# Redesigning a minibinder for an RNA 2',3'-cyclic phosphodiesterase

A phenylalanine on one strand of the RNA 2',3'-cyclic phosphodiesterase from Pseudonocardia meets two helices of a 65-residue minibinder at once. That enzyme is our target, and the three-helix minibinder is our starting design. Every structure and binding effect described here is computed, not measured.

Target sequence: MPLVSRFVALVPPPEVRAAIRALLPSAPQVRWTAPAQWHVTLRFLGQADPPDLAAIAQGTAPFTLAVRGAGRFDDRVLWAALAGETDRLHALAAALGAADYRPHLTLGFGSGLSPLVTALRELRTPPWTVREIVLFRSERGVYSPLGSWALSGP

Starting binder: QNFEDLDLSGLSPEALKELQEIVDDFQENREDSEDFFELFADFFANFGPSKIIRRVFRALRELFQ

Backbone model:
């Protein structure tokens, strides 16, 4: 059976995804992910069961994020960096059981990414309010939502 | 598996177990190397210093060439 894994994530709204897309340069060394797949992972679960997502969401108030800048993993993965209420972002990831949390929005895969990261230091979006978390099923790069929970804390 | 030869001391036991399961499944089902790295991007949101991530990517690329 192919591996099926799960993760908990935030999904930027369509207007934020469009804003990111409009600012990405032509870069033939990068295979860009589709904007429809863009997300910010909070907790990778693999084969583990999720924590009580409803309880965590009910205890978490909505908060503000924006994209600002870019980074890379091992010159293979290009990502957009997060700004805004990032302490709240880290706290939510920790509540979900994440360790050494590294927030990012994967933009694409490639090589020779360092000049591109530098060029994208001015990448930025308007802020958005994070209002829900989504549990995803992943099978060979195809993501299917399994459920969502509104952030409804005080 | 050459995976065990890596210095992954910065990963928790749970993280190491999840990584090994991903590698085992990928070896069984063999996928394009680009899809392979995509599978691990979300994994790295929750794991480790950049140095470990770099070593993991290098090792996985060698295993699945």

The phenylalanine is target Phe44, and binder Ile22 and Phe43 rest against it. The binder's second helix also runs past target His39, Thr41 and Phe109, while its third reaches Phe73, Asp74 and Arg76. Each step makes one or more swaps in the baseline, the best binder so far.

Step 1. When Glu18Ala + Phe44Met + Asn46Thr + Arg61Ile is applied, predicted binding strengthens. The binder's new Met44 settles against target Phe73, which the old ring only grazed. Thr46 loses a hydrogen bond to target Leu42 but adds backbone bonds to Ala99 and Asp100. Ile61 keeps contact with target Arg76 without placing a like charge beside it. Any of these could help, and all four swaps enter the baseline.

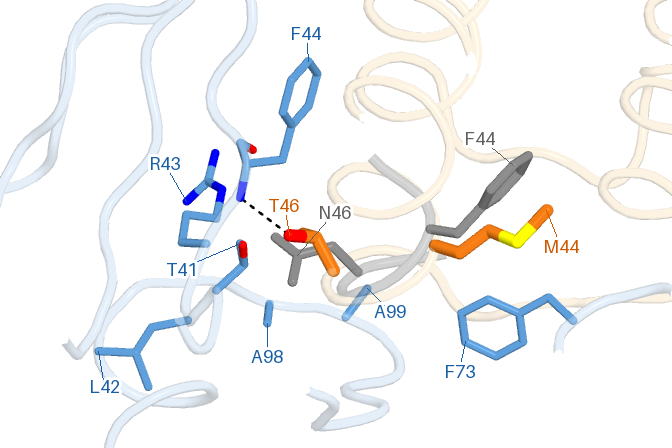
Asn46Thr and Phe44Met, with old side chains in gray, new ones in orange, and target residues including Phe44, Phe73 and Ala99 in blue. Dashes in these pictures mark polar contacts in a single prediction; the text goes by what most predictions agree on, which may be fewer bonds.

Step 2. Scoring of Leu39Glu places its predicted binding level with the baseline. Glutamate keeps leucine's contact with target Phe44 and adds a hydrogen bond to Ser5. The cost of partly burying a charge may cancel that gain. Leu39 stays.

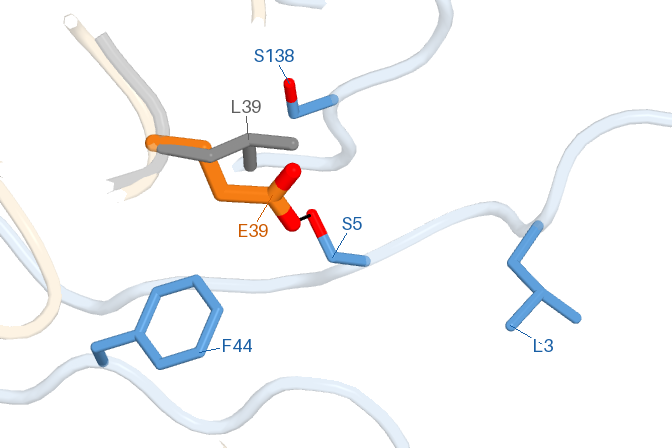
Leu39Glu beside target Leu3, Ser5 and Phe44.

Step 3. With Glu21Leu, the binder's modelled hold on the target is about the same. Both side chains lie against target Gln47, suggesting that this contact on the first helix does not need a charge. The swap is dropped.

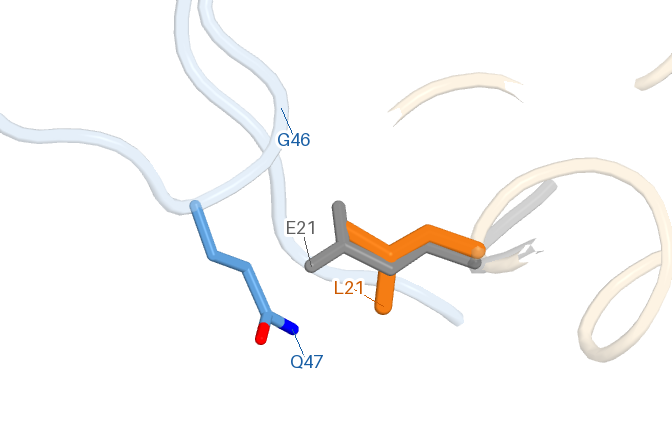
Glu21Leu beside target Gly46 and Gln47.

Step 4. When Ala18Leu + Asp35Ser + Pro49Lys + Arg54His is applied, binding is expected to stay much as it is. Leu18 meets target Phe44 more fully, Ser35 bonds to the backbone of target Arg140, and Lys49 touches target Asp100 where proline touched Arg102. His54 trades a salt bridge with target Asp74 for a hydrogen bond to Arg102, and backbone bonds to target Ala99 and Asp100 are lost. Gains and losses may offset each other, and nothing is kept.

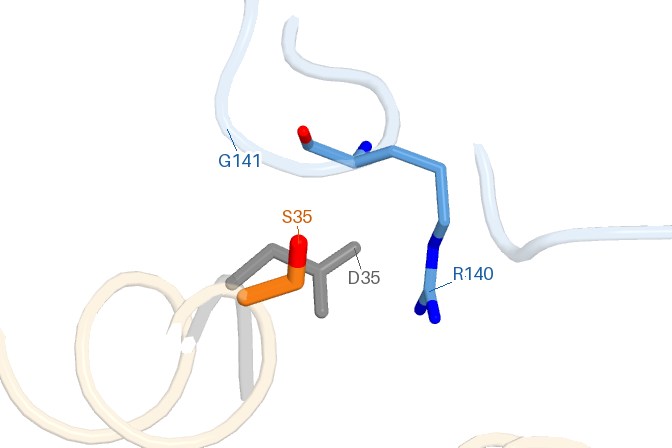
Asp35Ser beside target Arg140 and Gly141.

Step 5. Ala18Val + Asp42Pro falls far below the baseline in predicted binding. No reliable bound arrangement emerges, so there are no new contacts to inspect. Binder Asp42 had hydrogen-bonded to target His39 and Thr41 from within the second helix. Proline cannot make those bonds and tends to break helices, which makes it the likelier culprit, though it is not tested alone. Both swaps are discarded.

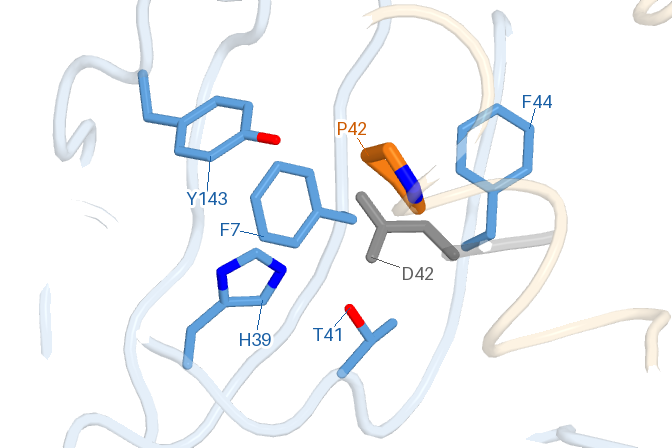
Asp42Pro with target Phe7, His39, Thr41 and Phe44.

Step 6. With Glu34Asp + Asp35Thr, the computed hold tightens. The shorter Asp34 keeps the salt bridge to target Arg31 and now also touches Phe109. Thr35 rests against target Arg140 as the aspartate did. The start of the second helix may fit more snugly this way, and both swaps join the baseline.

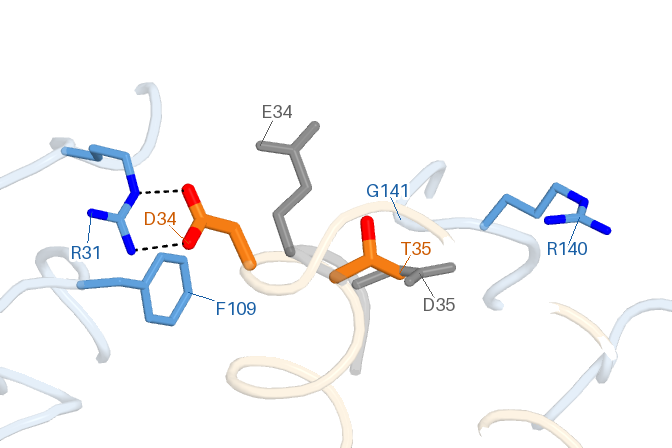
Glu34Asp and Asp35Thr beside target Arg31, Phe109 and Arg140.

Step 7. When Phe43Ile is applied, binding is predicted to weaken. Isoleucine still touches target Phe44, but binder Asp42 loses its hydrogen bond to target His39, binder Ala45 leaves target Thr41, and binder Thr46 loses its backbone bond to target Asp100. The aromatic ring may help seat this whole stretch of helix. Phe43 stays.

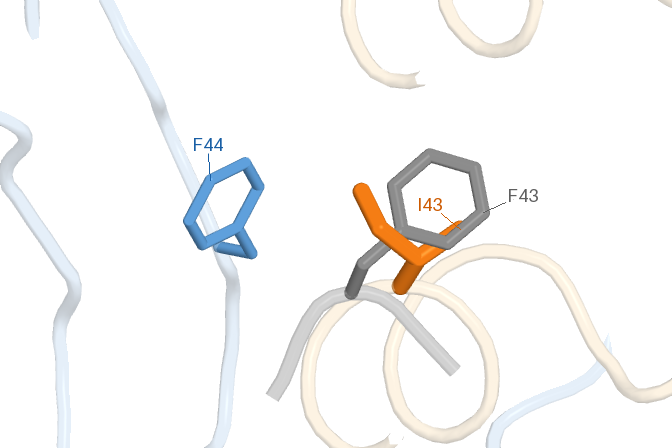
Phe43Ile beside target Phe44.

Step 8. Scoring of Glu21Lys + Asn29Trp + Glu38Tyr + Phe43Trp puts predicted binding far below the baseline. The old residues contacted target Gln47, Met1, Tyr143 and Phe44, respectively, but the variant cannot be placed on the target with confidence. Three larger aromatic side chains might crowd the interface, although no single swap can be blamed. None is kept.

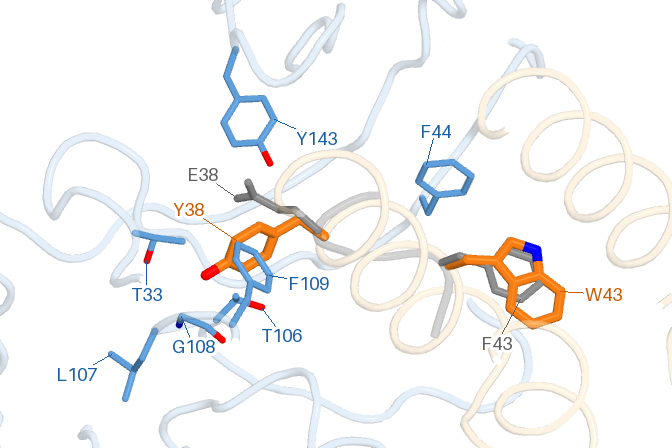
Glu38Tyr and Phe43Trp laid onto the earlier design's pose, near target Phe44, Phe109 and Tyr143.

Step 9. With Glu38Gln, the modelled grip tightens. Glutamate touched target Phe109 and hydrogen-bonded to Tyr143, whereas glutamine keeps Phe109, leaves Tyr143 and meets Thr106. Since the two side chains are nearly the same size, a neutral amide probably suits this spot better than a charge, even at the price of a hydrogen bond. Gln38 is carried forward.

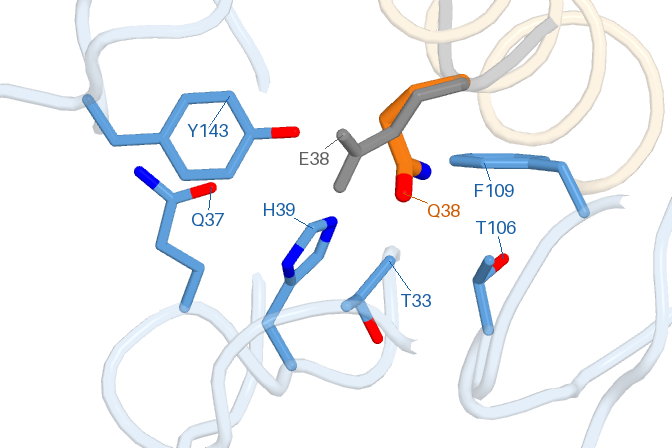
Glu38Gln among target Thr106, Phe109 and Tyr143.

Step 10. When Phe43Ile is applied to this updated baseline, predicted binding weakens again. Contact with target Phe44 survives, but the bonds from binder Asp42 to target His39 and from binder Thr46 to target Asp100 disappear as before. The repeat supports the idea that the ring positions its neighbours, and Phe43 remains.

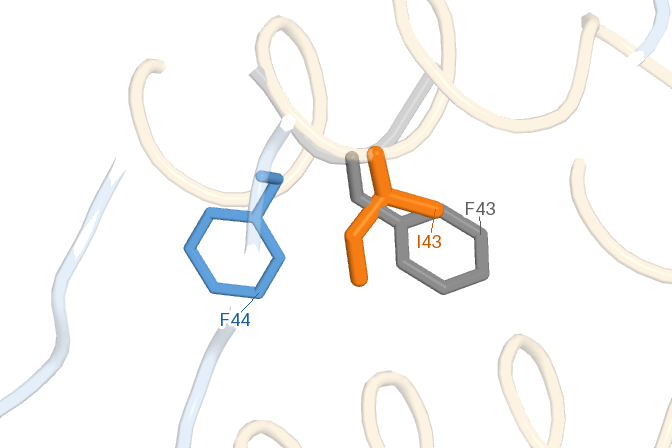
Phe43Ile and the ring of target Phe44.

Step 11. Glu21Gln + Pro49Trp comes out level with the baseline in computed binding. Gln21 stays against target Gln47 but loses the hydrogen bond to its backbone. In the binder's loop, Trp49 lies on target Phe73 and Asp74 where proline met Arg102, while binder Ala41 loses touch with Phe73. The pair seems only to redistribute contacts and is set aside.

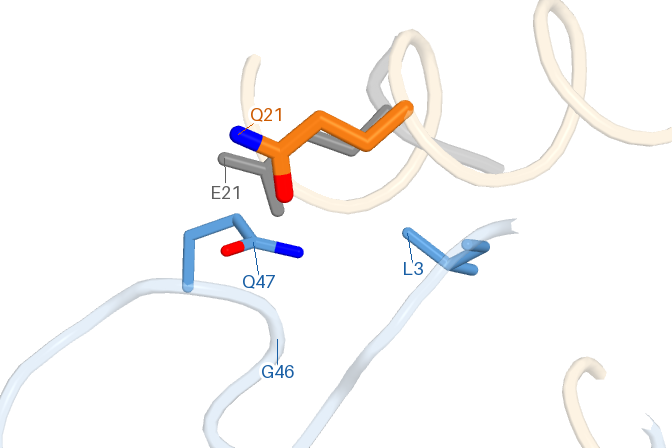
Glu21Gln beside target Leu3, Gly46 and Gln47.

Step 12. With Asp34Glu + Phe43Ile, the predicted hold loosens sharply. Glu34 retains target Arg31 and Phe109, and Ile43 retains target Phe44, but the bond to target His39 goes again, along with a salt bridge from binder Glu14 to target Arg43. The drop exceeds that of Phe43Ile alone on the same baseline, suggesting that the shorter acid at position 34 matters, at least in this pairing. Neither swap is kept.

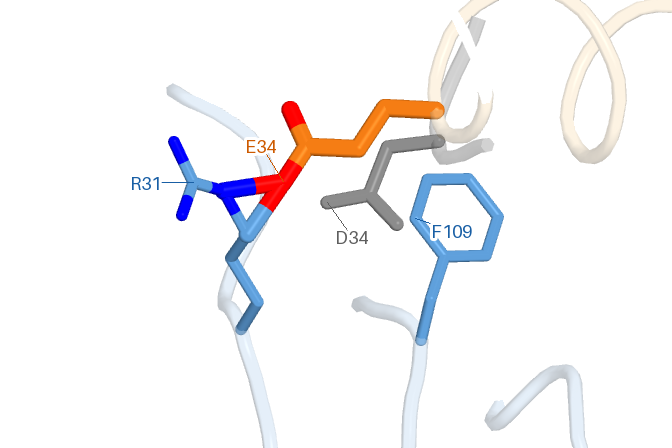
Asp34Glu beside target Arg31 and Phe109.

Step 13. When Leu39Phe is applied, binding is expected to weaken greatly. Both residues touch target Phe44 and nothing is lost elsewhere, so the contacts do not explain the result. Because glutamate was tolerated here, the rigid ring's bulk is a plausible cause. Leu39 stays.

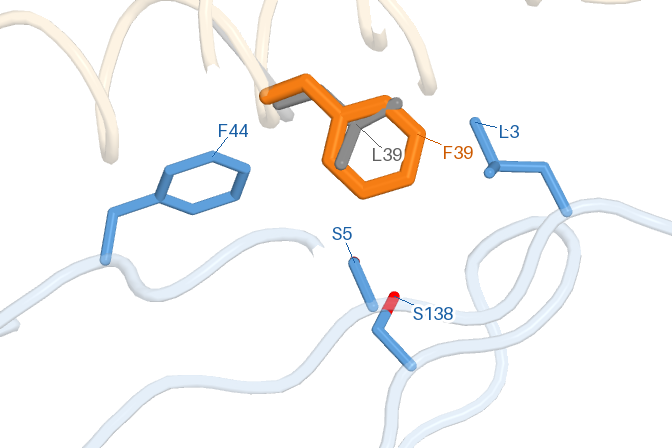
Leu39Phe among target Leu3, Ser5, Phe44 and Ser138.

Step 14. Scoring of Glu21Ala + Phe47Tyr leaves predicted binding level with the baseline. Ala21 touches target Gly46 instead of Gln47, and Tyr47 leans on target Ala99, which phenylalanine only brushed. Elsewhere, binder Glu14 loses its salt bridge and binder Asp25 lets go of target Leu3, with no clear net cost. The baseline stands.

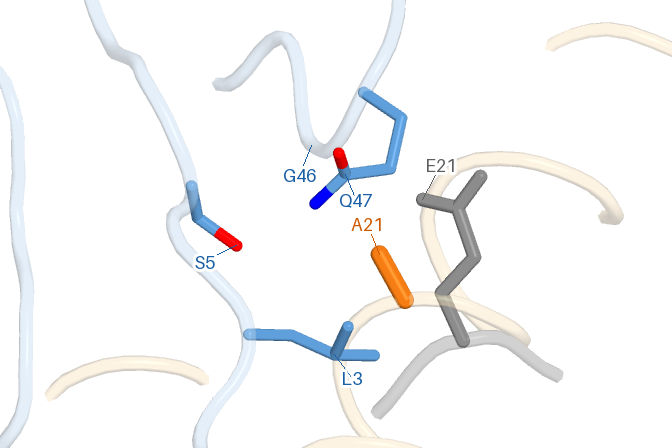
Glu21Ala near target Leu3, Gly46 and Gln47.

Step 15. With Phe47Tyr alone, the modelled hold is essentially unchanged. The closer contact with target Ala99 returns and nothing else shifts, so that contact appears to be worth little. Phe47 is retained.

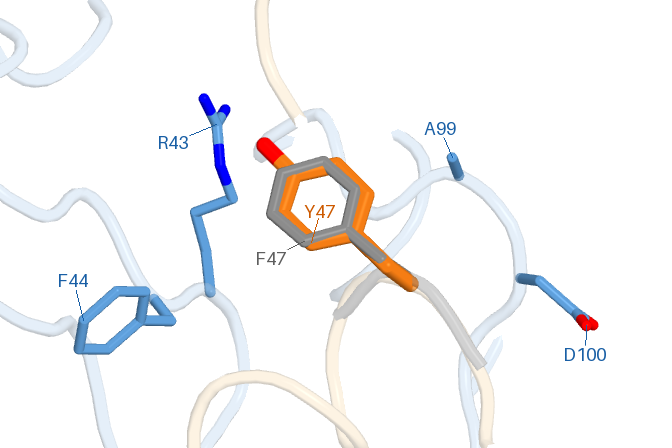
Phe47Tyr near target Arg43, Ala99 and Asp100.

Step 16. When Asp42Gln is applied, binding is predicted to strengthen. Glutamine keeps the hydrogen bond to target His39, stays against Thr41 and Phe44, and reaches Phe7, though it no longer bonds to Thr41. Elsewhere, binder Asp25 gains a salt bridge to target Arg140, while binder Thr46 loses its bond to target Asp100. A longer, neutral side chain may fill this space better while still serving the histidine. Gln42 is kept.

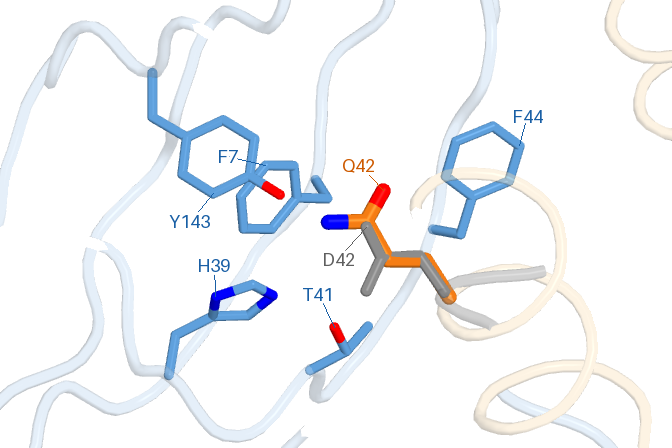
Asp42Gln among target Phe7, His39, Thr41 and Phe44.

The best design overall carries Glu18Ala + Glu34Asp + Asp35Thr + Glu38Gln + Asp42Gln + Phe44Met + Asn46Thr + Arg61Ile. Its predicted binding is far better than that of the starting design, and its interface is modelled with confidence.

Final binder: QNFEDLDLSGLSPEALKALQEIVDDFQENREDSDTFFQLFAQFMATFGPSKIIRRVFRALIELFQ

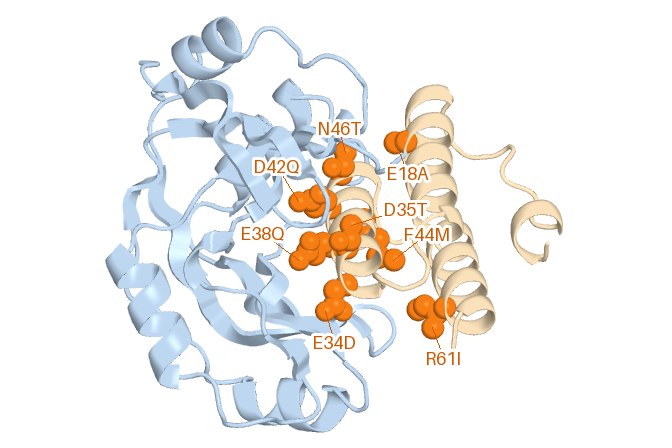
The final complex, with the target in pale blue, the binder in pale orange, and side chains that differ from the start as orange spheres.

What does this target want? The predictions favor an interface carried by the binder's second helix, with neutral amides in place of acids at its centre: Gln38 against target Phe109, and Gln42 reaching target Phe7 and His39. These are the two gains traced to single swaps. Acids remain where they pair with target arginines, notably the binder's short Asp34 at Arg31.

Around target Phe44, the predictions favor leucine at binder position 39, where glutamate is also tolerated, and phenylalanine at 43. The favored design also sets Met44 on target Phe73, Thr46 along the target backbone, and uncharged Ile61 beside target Arg76, though these arrived together. Binder position 21 accepts several side chains, and position 47 takes either phenylalanine or tyrosine.

The swaps to avoid, by these predictions, are phenylalanine at binder position 39 and isoleucine at 43. Proline within the second helix and several large aromatics added at once also look unfavorable, although that evidence comes only from combined swaps.